The target is stage III sporulation protein D from Bacillota, a DNA-binding regulator of spore formation. The site of interest is a mostly helical surface where hydrophobic and polar side chains sit side by side.

Target sequence: MKEQPNKRAVMLGQYIIEHKATVRAAAGKFGISKSTVHKDVSERLKMIAPQLYEQVKEILEINKQERHIRGGLATKRKYQILRNK

The binder is a 121-residue nanobody, which starts as: EVQLVESGGRLVRTGGSLRLSCAASGDTRSILIVGWFRQAPGKEREVVAEILVEGDWTWHADFVKGRFTISRDNAKNTVYLQMNSLKPEDTAVYYCAALALTPSGGLEYHWGQGTQVTVSS

Numbering runs sequentially along each chain, not by an antibody scheme. Each round makes one swap in the baseline, the best design so far, somewhere in the binding loops CDR1, CDR2 and CDR3. All structures and binding effects here are computed, not measured. The starting design has no reliable predicted position on the target.

Problem: Does W57V, in the binder's CDR2, gain or lose affinity relative to the starting design?

Solution: It loses predicted affinity. Valine replaces a broad aromatic ring with a small branched group, but neither version docks convincingly, so contacts cannot explain the loss.

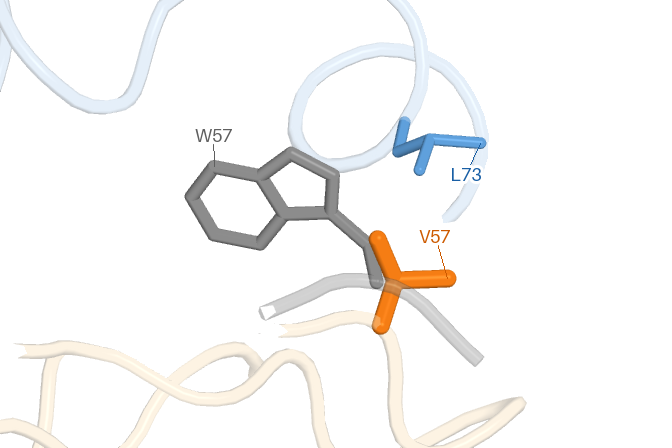
W57V near target L73, with the old binder laid onto the new pose, the old side chain gray, the new one orange and target residues blue. Here and below, any dashes link polar atoms that lie close in one sampled model; the text follows the consensus of the predictions, so the two can differ.

Problem: Does W59T, further along CDR2, improve or worsen binding?

Solution: It worsens predicted binding. Threonine offers a hydroxyl but far less packing surface than tryptophan. The binder's placement stays uncertain, so no particular contact can be blamed.

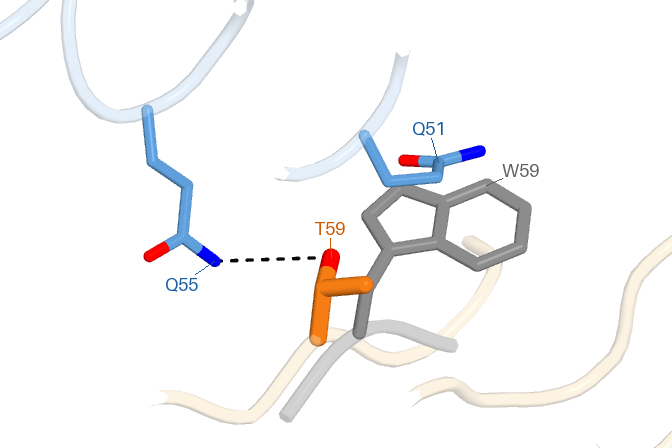
W59T with target Q51 and Q55.

Problem: If W59N were built instead, would it beat the baseline?

Solution: Probably not; it is predicted to fall short, again without a dependable pose. Two small polar replacements now trail tryptophan, which suggests that its size or hydrophobicity is useful here.

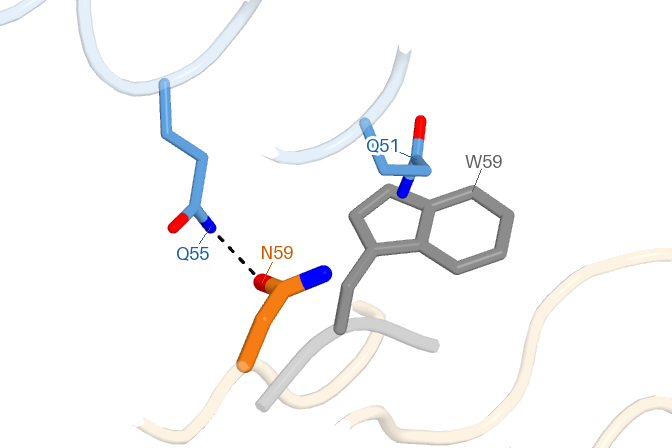
W59N with target Q51 and Q55.

Problem: Would L32E, in CDR1, compromise the binder's hold?

Solution: Yes, the modelled hold weakens. Glutamate puts a negative charge where leucine is hydrophobic. Burying a charge is generally costly, but with neither design reliably placed, the cause remains open.

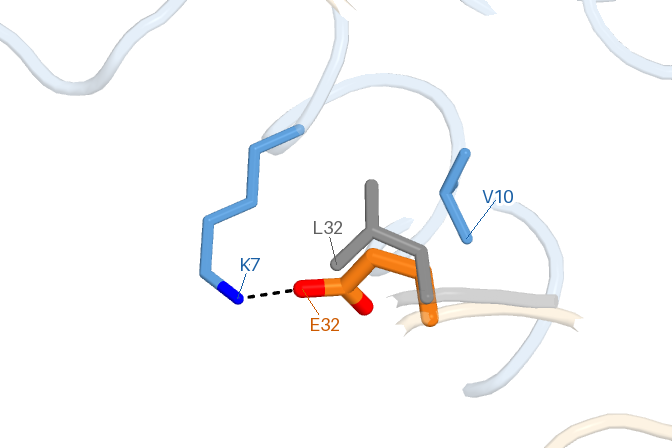
L32E beside target K7 and V10.

Problem: Would L32W tighten or loosen the grip?

Solution: It is expected to loosen it. Tryptophan keeps the position hydrophobic while adding bulk, and the docking is still unresolved. Hydrophobicity alone seems insufficient, so leucine's size or shape may matter too.

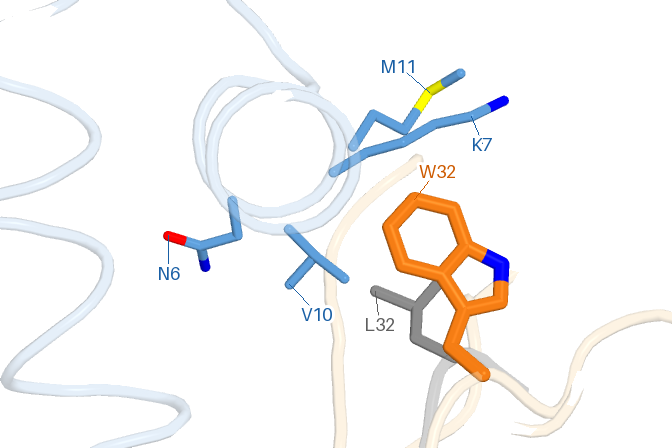
L32W among target N6, K7, V10 and M11.

Problem: Does L52D, in the binder's CDR2, improve recognition of the target?

Solution: No, computed recognition worsens. Aspartate trades leucine's nonpolar surface for a charge that prefers water, though there is no trustworthy pose to tie this to a contact. The starting design remains the baseline.

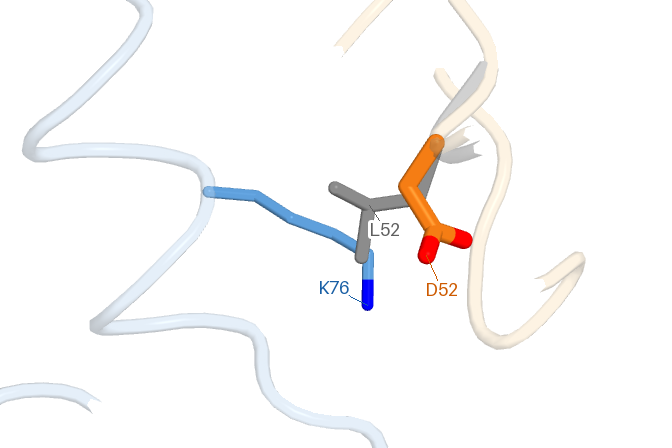
L52D near target K76, with the old binder laid onto the new pose.

Problem: Does L107V, in CDR3, gain or lose affinity?

Solution: It gains a great deal of predicted affinity. The binder now settles into a well-defined pose, with its V107 resting against target N6 and I48. Valine is one carbon smaller than leucine and branches closer to the backbone, so it plausibly meets the hydrophobic I48 without crowding the site. L107V is carried forward.

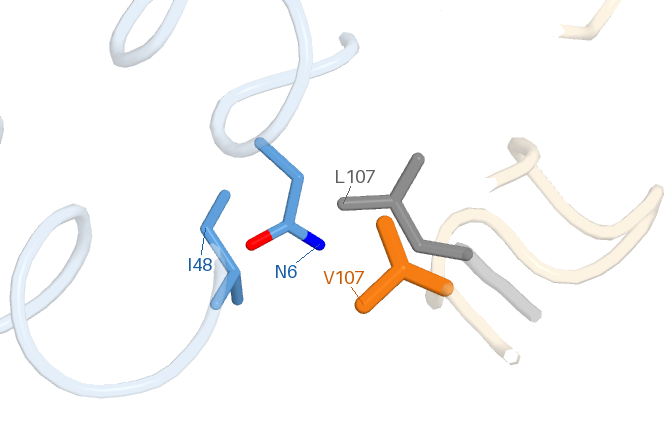
L107V with target N6 and I48.

Problem: On this new baseline, does L52A in CDR2 improve or worsen binding?

Solution: Neither; the prediction looks neutral. Binder L52 lies against target Q14, whereas the alanine meets target I48 in a different pose. Since the binder shifts, the tie does not show that the two side chains do the same job. Leucine stays.

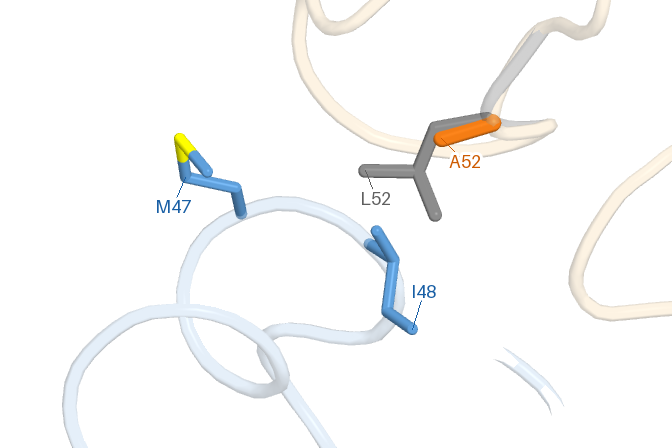
L52A near target M47 and I48, with the old binder laid onto the new pose.

Problem: Would a variant carrying E50N, in CDR2, outdo the baseline?

Solution: Probably not; it is predicted to fall far short. Binder E50 packs against target Q51, and with asparagine the binder loses its defined placement. Glutamate's longer reach or its charge may be needed, and this swap removes both.

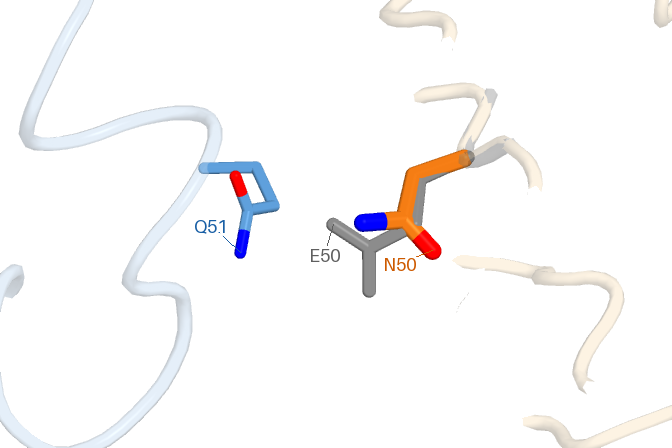
E50N beside target Q51, with the variant laid onto the earlier design's pose.

Problem: Is I33P, in CDR1, likely to compromise the hold?

Solution: Yes, severely, according to the prediction. Binder I33 only grazes target A49 and L52, yet the proline variant has no convincing pose. Such light contacts hardly explain the loss. Proline restricts the backbone and lacks an amide hydrogen, so it may distort the nanobody's local structure.

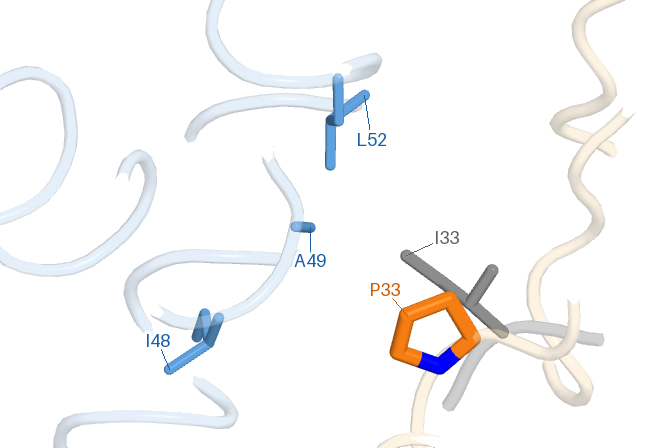
I33P with target I48, A49 and L52.

Problem: Would G55H, in CDR2, tighten or loosen the grip?

Solution: It loosens the modelled grip. Binder G55 just brushes target Q14, while histidine packs against it and hydrogen bonds to target E18. Meanwhile, binder W57 loses its packing with target Q51 and its hydrogen bond to target Q55. The local gains appear not to cover the cost to the rest of the loop.

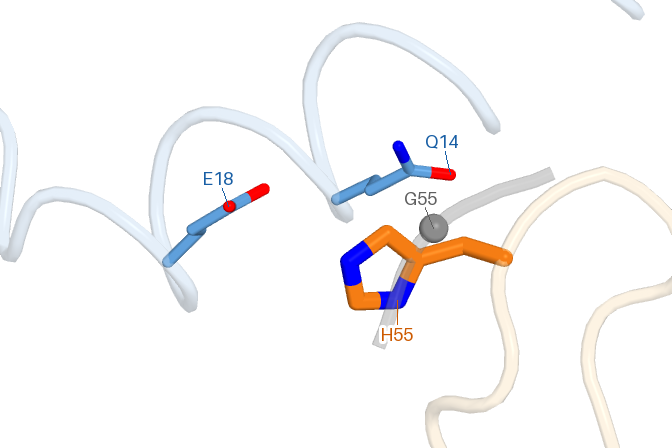
G55H with target Q14 and E18.

Problem: Does G55F give better recognition?

Solution: No, predicted recognition worsens. Phenylalanine turns glycine's faint touch into packing against target M11 and Q14, and binder L52 gains contact with the target's own L52. Added contacts do not explain a loss. With histidine also falling behind, the loop may need glycine's small size or backbone freedom.

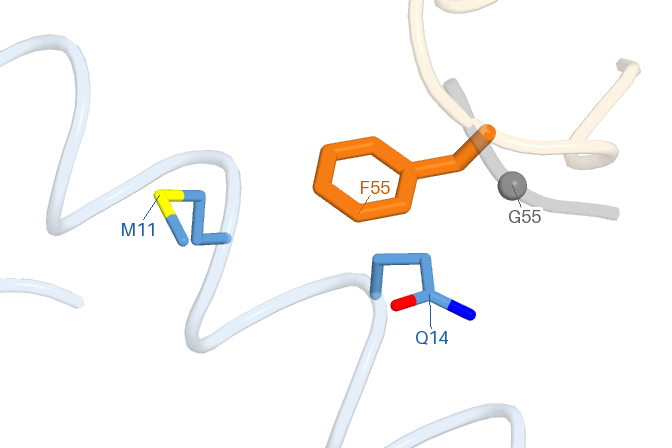
G55F with target M11 and Q14.

Problem: Does L101K, in CDR3, raise or lower affinity?

Solution: It lowers predicted affinity sharply. Binder L101 leans on target K7, whose side chain has a hydrocarbon stalk and a positive tip. Lysine would bring a second positive charge close by, and repulsion may be why no clear pose survives.

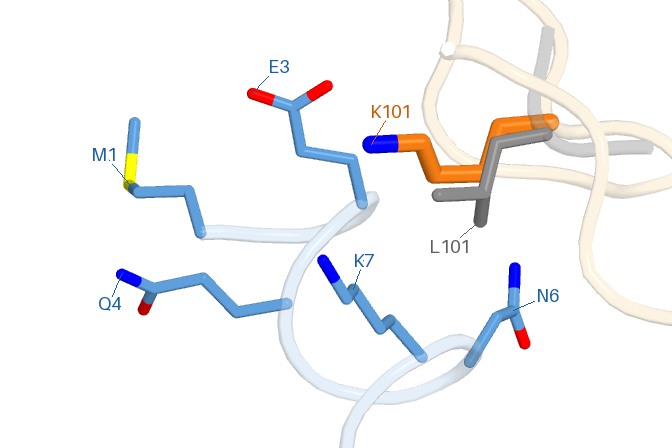
L101K among target M1, E3, Q4, N6 and K7.

Problem: Is binding better or worse with V107W in CDR3?

Solution: It is computed to be far worse. Valine's fit against target N6 and I48 gives way to an uncertain placement. Both leucine and tryptophan are larger than valine and both leave the binder unsettled, suggesting limited room here.

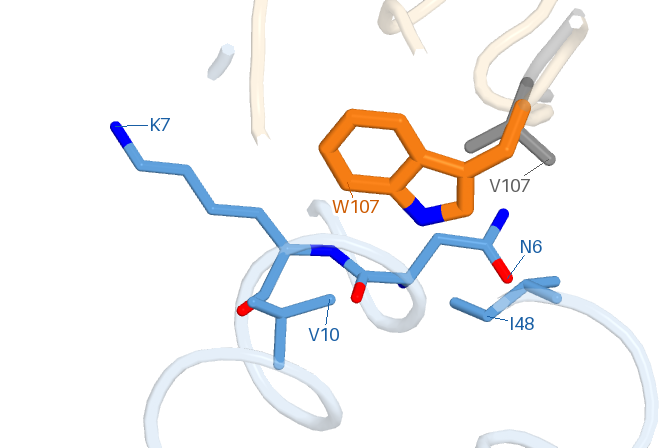
V107W with target N6, K7, V10 and I48, the variant laid onto the earlier design's pose.

Problem: If L101Q were built, would it beat the baseline?

Solution: Probably not; the two are predicted to be about even. Glutamine packs against target Q4 in place of leucine's contact with K7. Elsewhere, binder L32 reaches target N6, and binder E54 forms a salt bridge with target K7. This CDR3 position seems to accept a neutral polar side chain much more readily than a positive one. The baseline keeps leucine.

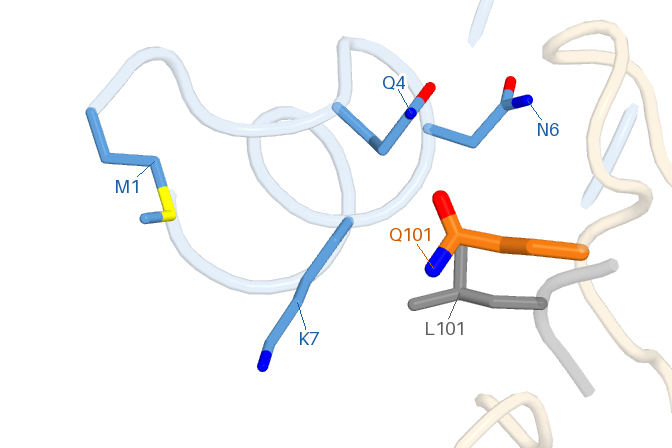
L101Q among target M1, Q4, N6 and K7.

Problem: Would W57A, in CDR2, compromise the hold?

Solution: Yes, the expected hold is much weaker. In this baseline, binder W57 spreads across target I17, Q51 and L52 and hydrogen bonds to Q55. Alanine's lone methyl group probably covers too little of that partly hydrophobic patch, and the variant no longer docks reliably.

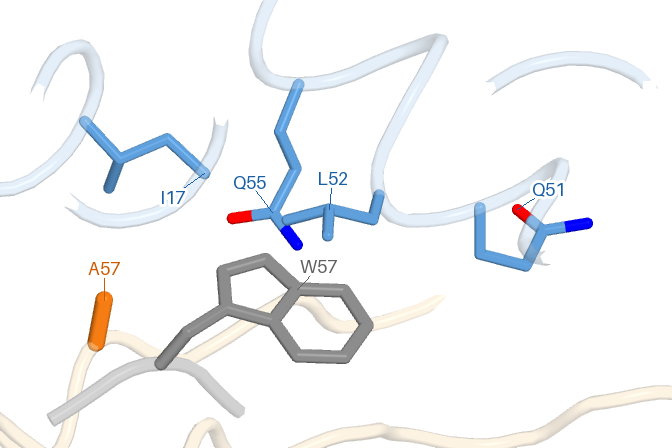
W57A with target I17, Q51, L52 and Q55.

Problem: Would D56G, next door in CDR2, tighten or loosen the grip?

Solution: It tightens the predicted grip. Binder D56 sits close to target E18, putting two negative charges together, while glycine makes only a glancing contact with target Q14. Relief of that repulsion is a likely reason, and added flexibility may help. D56G joins L107V in the baseline.

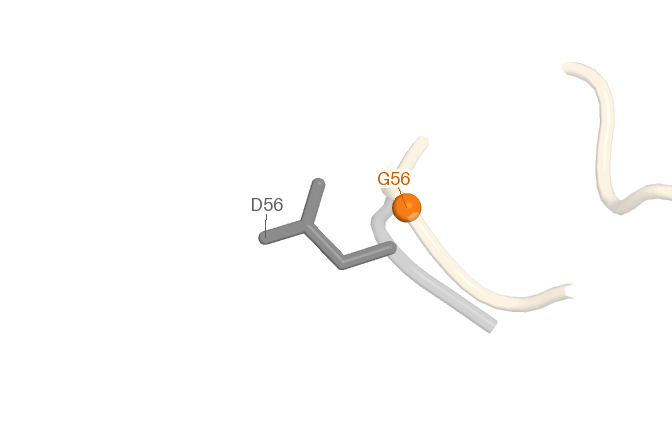
D56G, with no target residue close enough to be drawn.

Problem: Does W57R improve recognition of the target?

Solution: No, modelled recognition becomes far worse. Tryptophan now packs against target I17, Q51, L52 and Q55, still hydrogen bonding to Q55. Arginine gives these up to lie against target E18, while binder E54 gains a backbone hydrogen bond with target Q14. Even beside an opposite charge, arginine apparently cannot make up for leaving the hydrophobic patch.

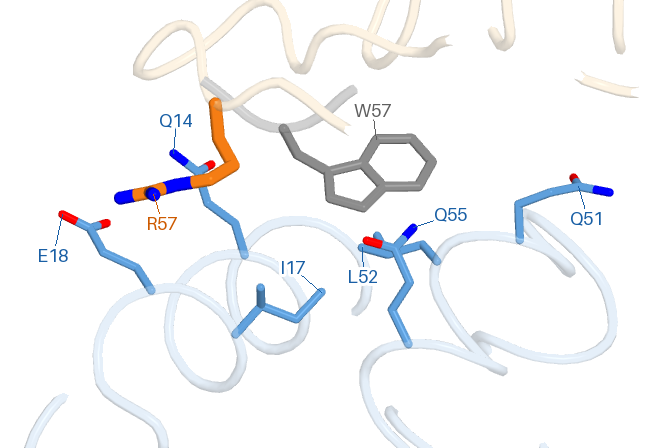
W57R with target Q14, I17, E18, Q51, L52 and Q55.

Problem: With V107 and G56 in the binder, does W57V gain or lose affinity?

Solution: It gains predicted affinity. Valine gives up tryptophan's contacts with target Q51, L52 and Q55, but keeps I17 and adds both packing and a backbone hydrogen bond with Q14. Binder G55 also gains a backbone hydrogen bond with target Q14, binder L32 meets target V10, and binder L52 meets target L52.

Valine may be small enough to let the loop settle against Q14 while supplying hydrophobic contact that alanine and arginine do not. The same swap hurts the starting design, so its value depends on L107V, D56G or both. W57V is kept.

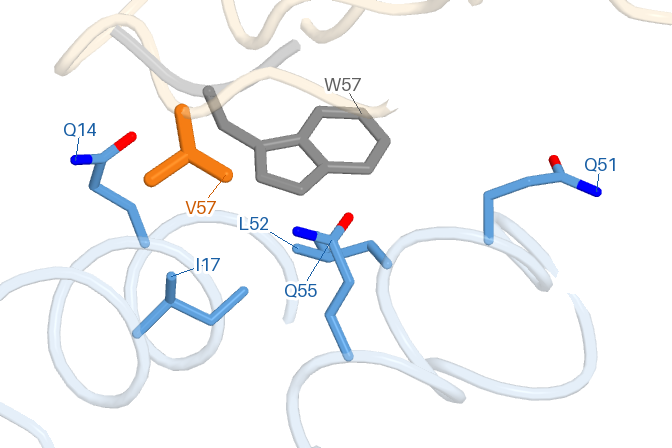
W57V with target Q14, I17, Q51, L52 and Q55.

The best design overall combines D56G, W57V and L107V. It is predicted to bind far better than the start, with a confidently modelled interface.

Final sequence: EVQLVESGGRLVRTGGSLRLSCAASGDTRSILIVGWFRQAPGKEREVVAEILVEGGVTWHADFVKGRFTISRDNAKNTVYLQMNSLKPEDTAVYYCAALALTPSGGVEYHWGQGTQVTVSS

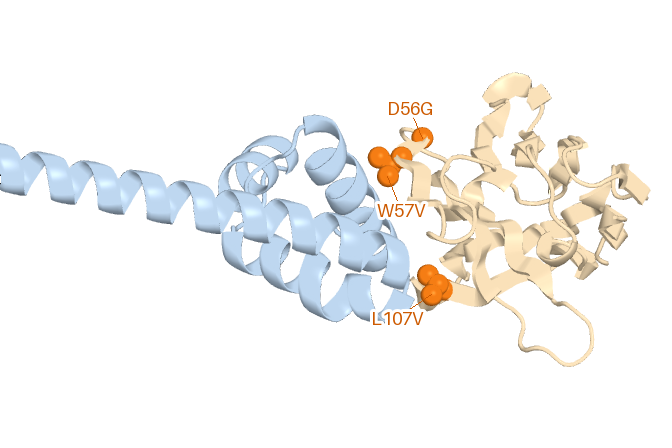
The whole final complex, with the target pale blue, the binder pale orange and the side chains that differ from the start as orange spheres.

So what does this target want? The predictions favor a CDR2 that lies close against target Q14, held by backbone hydrogen bonds from binder G55, G56 and V57. That means glycine over bulky rings at 55, glycine over aspartate at 56 near target E18, and a hydrophobic side chain at 57 to cover target I17. Valine does best there once the other two swaps are present, while alanine and arginine fare badly.

In CDR3, they favor a compact valine at 107 against target N6 and I48, and an uncharged leucine or glutamine at 101 near target K7. Binder G105 adds a backbone hydrogen bond with target N6. Extra bulk at 107 and lysine at 101 are best avoided.

Around these, binder L32 rests on target K7 and V10, and binder L52 on target V10, Q14 and L52. Binder E50, W59 and framework V47 gather around target Q51, while target Q55 packs with binder W59 and forms a backbone hydrogen bond with binder T58. The predictions favor keeping the binder's glutamate at 50 and avoiding proline at 33. More tentatively, since those rounds lack reliable poses, they also argue against acidic side chains at 32 and 52, tryptophan at 32, and small polar residues at 59.